# Reshaping a nanobody against a MoaD/ThiS family protein

The target is a Bacillaceae member of the MoaD/ThiS family of small, ubiquitin-like sulfur carriers. Its site is the face of a β-sheet and the adjoining loops.

Target: MSVQITFSGSLVNQSTPEVWNVLEEEFESVILLLKKEKPSLYKKIIDSNGNFRSFVGVYLNGTQLEGHFKDIKLRQNDEVLFIGSVAGG

Starting nanobody: QVQLVESGGGLVQAGGSLRLSCAASGFTGEVFLLRWYRQAPGKEREWVAAIQAITDSTYYADSVKGRFTISRDNAKNTVYLQMNSLKPEDTAVYYCNVLANDEYGRLEDYWGQGTQVTVSA

Here is the predicted structure of the unmutated complex.
């Protein structure tokens, strides 16, 4: 099962977006992978309480994810987009 | 100055087609989503379709899936909504929406003025 994860350029402070292709069946597994592989980016996205930070938008197939993400299931060809305000202020 | 200008609305009989256009200009930050919404009289605005600006992937509300196609022409900075097999229930003001960073890097929704679509029985 392949899911495409996109981190906007503004969120990762790069001129181009960062794109992952992962074999995860649950959204929470994507968050755990993020914590493991990119802890600095994880901290930009997830607050100390385990929630999305208020200046970060998270979208699954164009629909904004709000609140808890523990029960969100992922299917083949799902697309997750992480966007945010430009850090620096 | 960000500007979104919709056009292409009109009166059409049920079963007919219309193509809406949204000319977009003035963005200074990264663009994330380009979307169409609609609002019928006395109802809340509802989402219709979206393009993810990074991947060009398209998404549709269940009520329009298979009948409407969202697309864009990056050279013209224009977003389109091809509406086929129109029903009286599709009657609404259609709004273009863009989700992008503003000039200060904040997330912002930008809206057009809307274009009327009327589908007669």
């Amino acid at each position: 099962m392949s899911v495409q994860i996109t981190f906007s350029g503004s969120l990762v402070n790069q001129s181009t977006p960062e794109v992952w292709n992962v074999l995860e069946e649950e959204f929470e597994s994507v968050i755990l992978l993020l914590k493991k592989e990119k802890p600095s980016l994880y901290k930009k996205i997830i607050d100390s309480n385990g929630n999305f930070r208020s200046f970060v938008g998270v979208y699954l197939n164009g629909t904004q994810l709000e609140g808890h993400f523990k029960d969100i299931k992922l299917r083949q060809n799902d697309e997750v987009l992480f966007i945010g305000s430009v850090a620096g202020g | 100055q960000v500007q979104l200008v919709e056009s292409g609305g009109g009166l059409v009989q049920a079963g007919g087609s219309l193509r809406l256009s949204c000319a977009a200009s003035g963005f200074t930050g990264e663009v994330f989503l380009l979307r169409w919404y609609r609002q019928a009289p006395g109802k809340e605005r509802e989402w219709v379709a979206a393009i993810q600006a990074i991947t060009d992937s398209t998404y549709y509300a269940d009520s329009v899936k298979g009948r409407f196609t969202i697309s864009r022409d990056n050279a013209k900075n224009t977003v389109y909504l091809q509406m086929n097999s129109l029903k009286p229930e599709d009657t609404a003001v259609y709004y273009c929406n863009v989700l992008a960073n503003d000039e200060y890097g904040r997330l912002e929704d930008y809206w057009g003025q809307g274009t009327q679509v009327t589908v007669s029985a």

Numbering runs sequentially along each chain and follows no antibody scheme. The target's Tyr59, Leu81 and Ile83 form a hydrophobic patch, flanked by Glu79, the Asn61–Thr63 turn, Ser8–Ser10 and the Gly84–Val86 backbone. All structures and effects here are computed, and none is confirmed by experiment.

## Mutant 1: T55K+N101S

When T55K+N101S is introduced into the starting design, predicted binding weakens. The binder's Thr55 originally hydrogen-bonds to target Glu79, and its Asn101 to target Ser10 and the Gly84 backbone. Lysine may be too long and serine too short to replace them, but the mutant has no reliable pose to check.

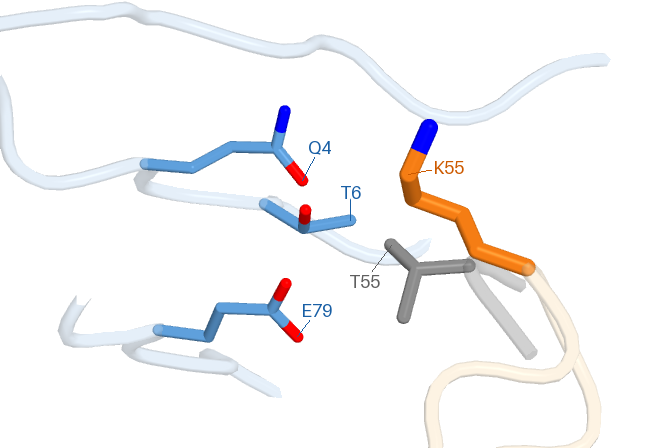
T55K near target Gln4, Thr6 and Glu79, with the old side chain gray, the new one orange and target residues blue. In every panel, a dashed line is a polar contact in that particular model; the discussion ignores those that don't recur across predictions.

## Mutant 2: E30R+T55Y+N101Y

E30R+T55Y+N101Y is predicted to be a much weaker binder. Glu30 in CDR1 hydrogen-bonds to the target's Gly9 and Ser10, so this reverses one charge and puts bulky rings at two other polar contacts. No dependable pose emerges, and any of the three could be responsible.

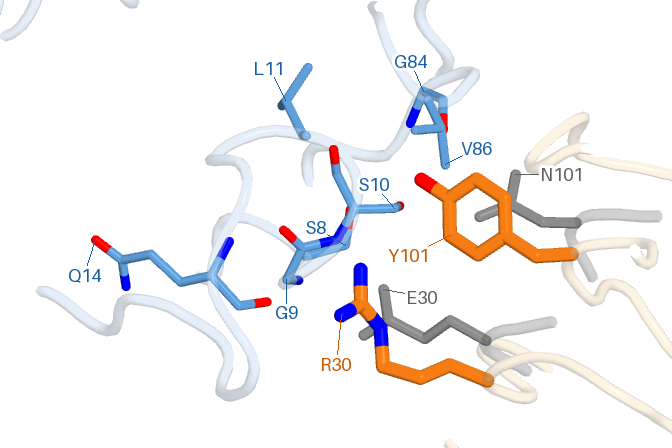
N101Y and E30R laid onto the earlier pose, near target Ser8, Ser10 and Gly84.

## Mutant 3: F32R+Y59D

If the binder acquires F32R+Y59D, the modelled complex is far less stable. Its Phe32 rests on target Ser8 and Ile83, while its Tyr59 lies against the turn and hydrogen-bonds to target Glu79. The new pose is uncertain, but both rings are gone, and aspartate would plausibly repel Glu79.

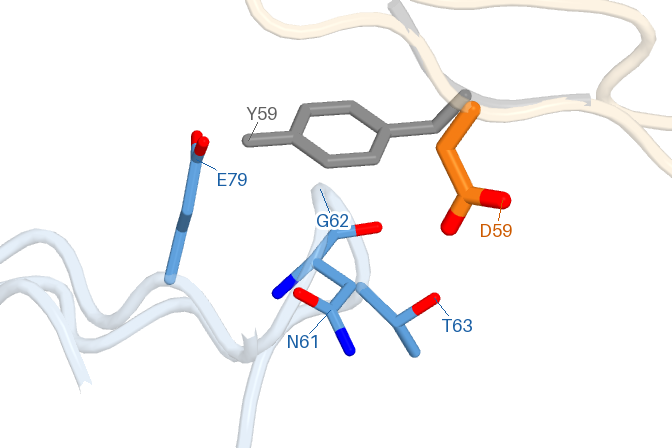
Y59D laid onto the earlier pose, near target Asn61, Gly62 and Glu79.

## Mutant 4: G105Y+L107S

Adding G105Y+L107S should make little difference to predicted binding. CDR3 position 105 keeps its backbone hydrogen bond to target Val86, which needs no particular side chain. Position 107 trades packing on target Ile83 and Gly84 for a backbone bond to Ser85. The starting design stays.

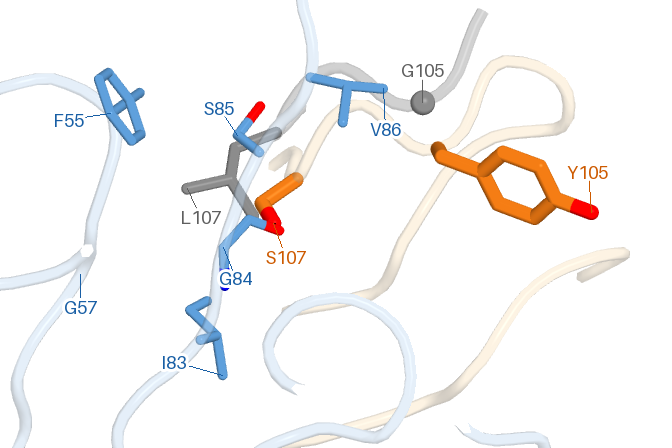
L107S and G105Y beside target Ile83, Gly84, Ser85 and Val86.

## Mutant 5: Q52N+D56G+L99I

Q52N+D56G+L99I is expected to strengthen the complex greatly, and becomes the best design so far. The changed residues actually touch less: Asn52 only grazes target Leu81, where glutamine packed, and Ile99 keeps target Tyr59 but leaves Ile83. Position 56 makes no steady contact either way.

Elsewhere, the binder's Arg35 now hydrogen-bonds to the target's Gly62 backbone, Leu33 packs on Gly62 and framework Trp47 meets Thr63, while Glu30 loses its bonds to the target backbone. The nanobody seems to settle toward the turn, though no single change can be credited.

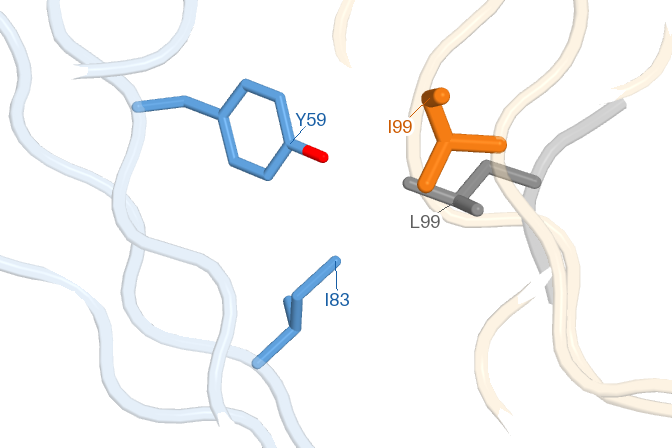
L99I beside target Tyr59 and Ile83.

## Mutant 6: L33M+Y104L+R106T

With L33M+Y104L+R106T in the best design so far, predicted binding falls sharply. The binder's Leu33 spans target Tyr59, Gly62 and Leu81; methionine keeps only Tyr59, and the Arg35 and Trp47 contacts with the turn disappear. Positions 104 and 106 hardly touch the target, making L33M the likeliest cause.

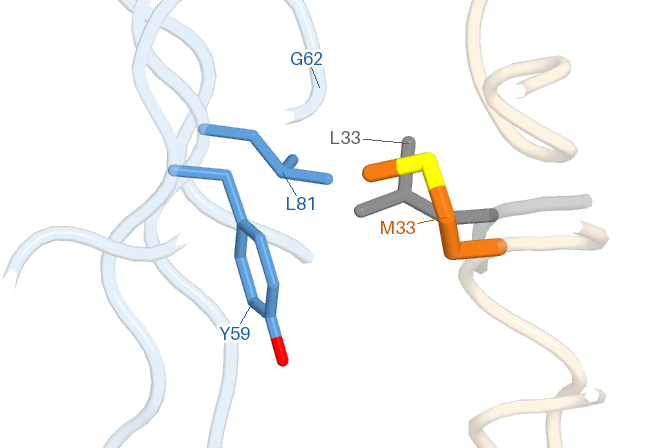
L33M beside target Tyr59, Gly62 and Leu81.

## Mutant 7: L33A+G105S+L107M

The L33A+G105S+L107M mutant is computed to bind much more weakly, with no trustworthy pose. Alanine is probably too small to cover the target patch as Leu33 does. CDR3 positions 105 and 107 tolerated other changes in mutant 4, although on a different background.

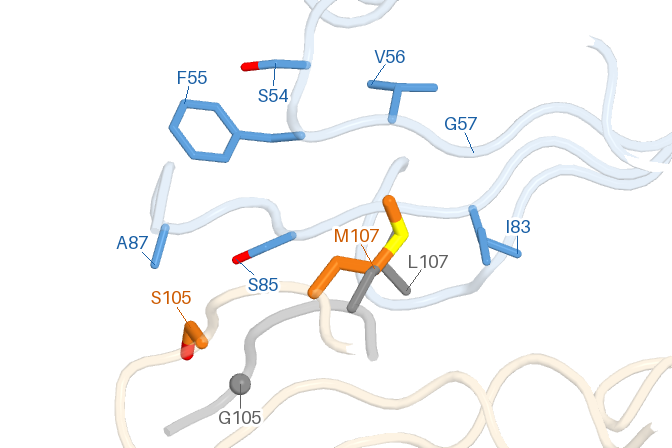
L107M and G105S near target Val56, Ile83 and Ser85.

## Mutant 8: F32L+L33M+Y59H

Given F32L+L33M+Y59H, the predicted complex is far less stable. Met33 keeps leucine's partners this time, but Leu32 loses target Ser8, and the binder's His59 loses target Gly62 and the hydrogen bond to Glu79. Histidine probably lacks the reach of tyrosine's hydroxyl. Renewed bonds from binder Glu30 to target Ser10 do not compensate.

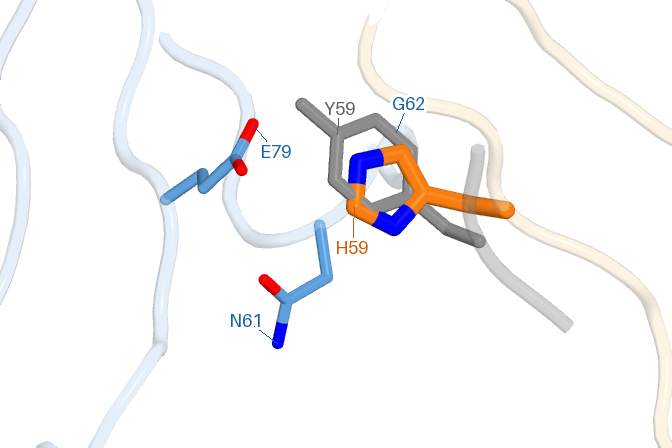
Y59H beside target Asn61, Gly62 and Glu79.

## Mutant 9: L33P+I54L+S57R

Adding L33P+I54L+S57R should make predicted binding much weaker. Proline may distort CDR1, leucine reshapes the side chain resting on target Ser8 and Pro17, and arginine replaces the serine bonded to target Glu79. Without a credible pose, these effects cannot be separated.

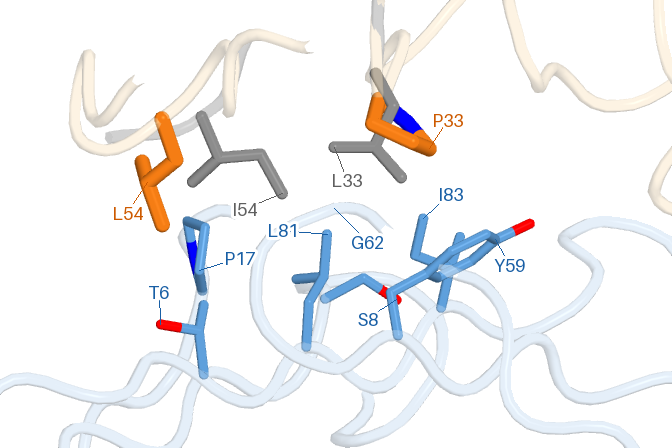
L33P and I54L near target Ser8, Pro17, Tyr59 and Leu81.

## Mutant 10: I54T+S57K

I54T+S57K is expected to weaken the complex greatly, again leaving the pose unresolved. Threonine offers target Pro17 less nonpolar surface than isoleucine, and lysine removes the hydroxyl facing Glu79. Every mutant placing a long cation at binder position 55 or 57 has fared worse, perhaps for lack of room, though always alongside other changes.

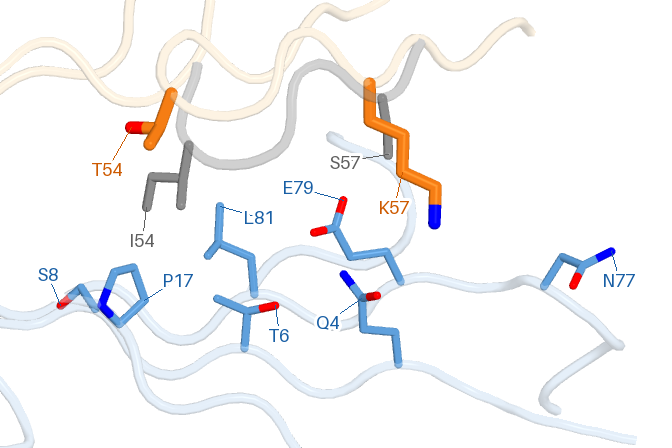
I54T and S57K near target Ser8, Pro17 and Glu79.

## Mutant 11: A53V+E108R

When A53V+E108R is introduced, predicted binding improves, giving a new best design so far. Neither position steadily touches the target before or after, and binder Leu33 even loses target Gly62, so contacts do not explain the gain. Valine might brace CDR2, or the charge reversal might act at a distance.

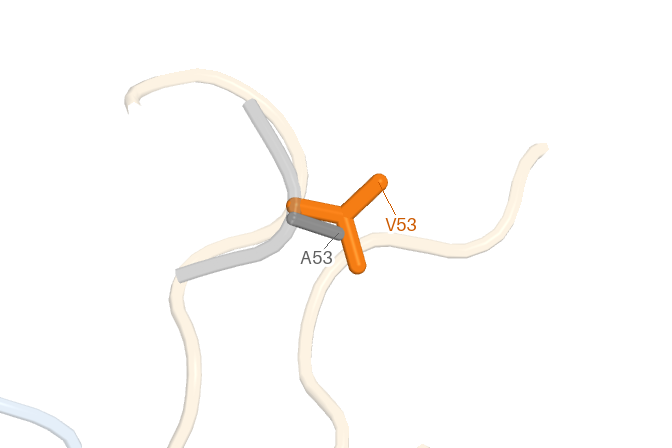
A53V, with no target residue close enough to be drawn.

## Mutant 12: F32Y+N101R+G105L

F32Y+N101R+G105L is predicted to be a far weaker binder and finds no convincing pose. The changes add a hydroxyl to the ring lying on target Ile83, replace the compact amide bonded to the Gly84 backbone, and put a side chain beside Val86. Crowding is a plausible cause.

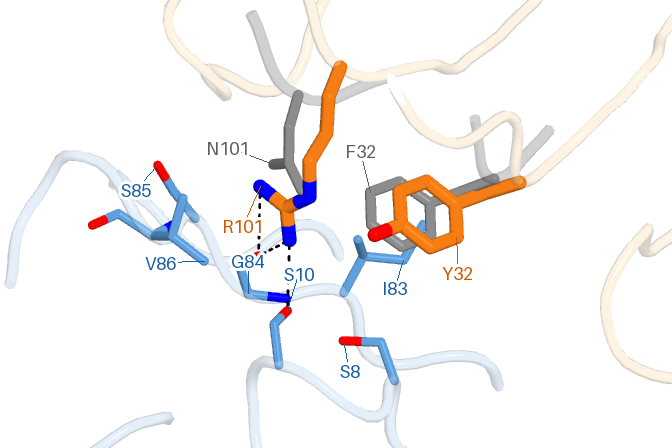
N101R and F32Y near target Ser8, Ile83 and Gly84.

## Mutant 13: N101V+Y104G

If the binder takes on N101V+Y104G, the modelled complex is much less stable. Valine's side chain cannot replace asparagine's hydrogen bond to target Gly84, and the bond to target Ser85 shifts from binder Leu107 to Gly105. Position 104 stays marginal, but glycine there may also loosen CDR3.

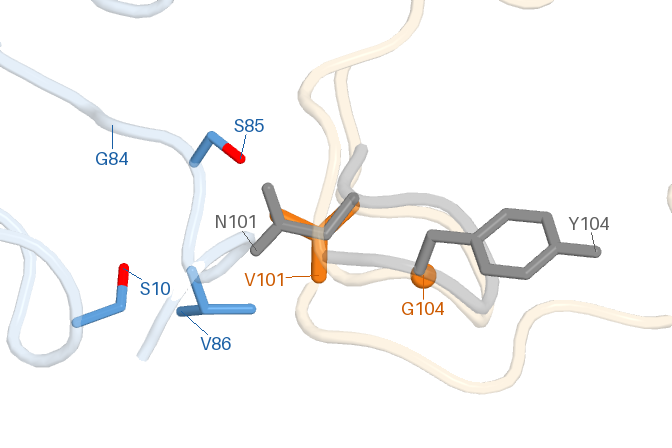
N101V and Y104G near target Gly84, Ser85 and Val86.

## Mutant 14: R35K+I99L

Adding R35K+I99L should weaken predicted binding considerably. Lys35 only brushes target Gly62, losing the backbone hydrogen bond that arginine's longer side chain makes. Leu99 packs on target Tyr59 as isoleucine does, so the lost bond is the visible suspect, though not an isolated one.

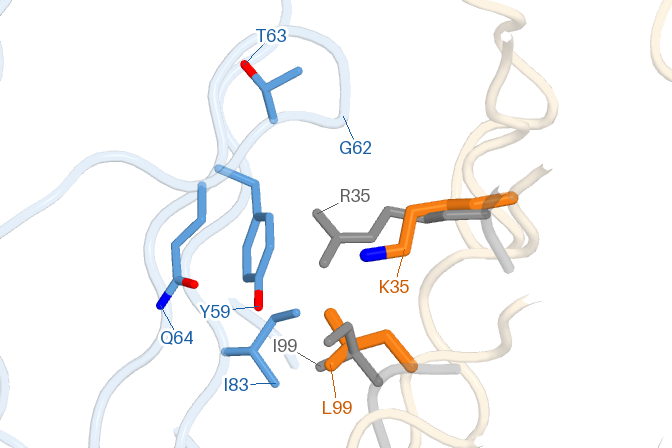
R35K and I99L near target Tyr59, Gly62 and Thr63.

## Mutant 15: V53A+I99L+R108Q

V53A+I99L+R108Q is expected to weaken the complex markedly. Binder positions 53 and 108 remain out of contact and Leu99 still meets target Tyr59. Elsewhere, Trp47 leaves target Thr63 and Ile54 leaves Ser8, while Asn52 gains a bond to Glu79. Both I99L mutants fare poorly, hinting that isoleucine's shape matters, but this one also undoes the changes from mutant 11.

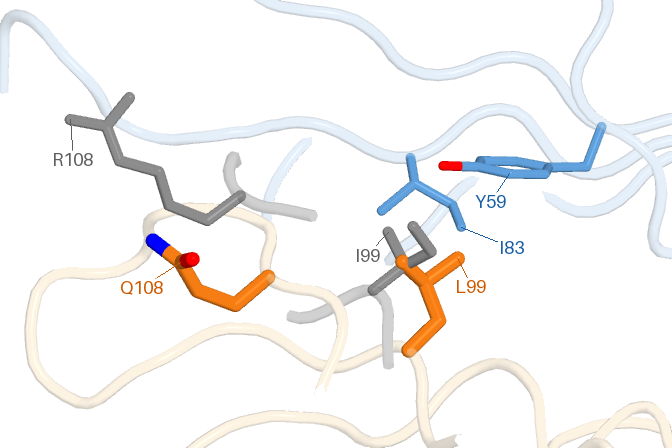
I99L and R108Q, with target Tyr59 and Ile83.

## Mutant 16: Y104F+R106T

With Y104F+R106T, predicted binding is essentially unchanged, and the pair is not kept. Binder position 104 loses a glancing touch on target Val86, and 106 still skims Ser85. Tolerance of R106T here suggests that L33M or Y104L caused the loss in mutant 6.

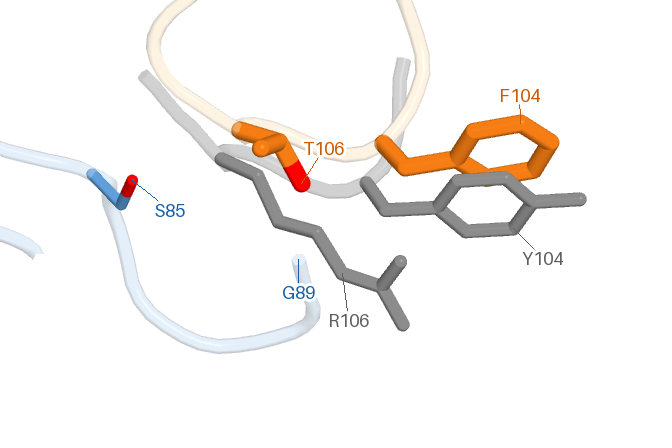
R106T and Y104F near target Ser85 and Gly89.

## What this target wants

The best design overall is mutant 11, carrying Q52N+A53V+D56G+L99I+E108R. It is predicted to bind far better than the start, with moderate confidence in the modelled interface.

Final nanobody: QVQLVESGGGLVQAGGSLRLSCAASGFTGEVFLLRWYRQAPGKEREWVAAINVITGSTYYADSVKGRFTISRDNAKNTVYLQMNSLKPEDTAVYYCNVIANDEYGRLRDYWGQGTQVTVSA

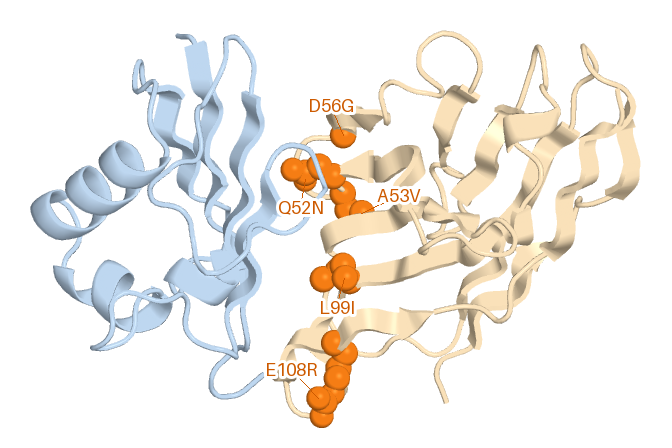
The final complex, with the target pale blue, the binder pale orange and side chains differing from the start as orange spheres.

Because changes always came in groups, preferences at single positions are inferences. The predictions favor nonpolar cover for the target's sheet: binder Phe32 on Ile83, Leu33 on Tyr59 and Leu81, Ile99 on Tyr59, and Leu107 on Ile83, with Ile54 on nearby Pro17.

Around that patch, they favor hydrogen-bond donors of the right length. The binder's Ser57 and Tyr59 hydroxyls meet target Glu79, Asn101 reaches the Gly84 backbone, and Arg35 reaches the Gly62 backbone while Trp47 rests on Thr63. Binder positions 105 and 107 bond to target Val86 and Ser85 through their backbones and appear more forgiving, as does 106. Val53 and Arg108 are worth keeping together despite making no steady contact.

The predictions argue against replacing the binder's Phe32, Leu33, Tyr59 or Asn101, shortening Arg35, or putting long positive side chains at 55 or 57 simply because the target's Glu79 is close.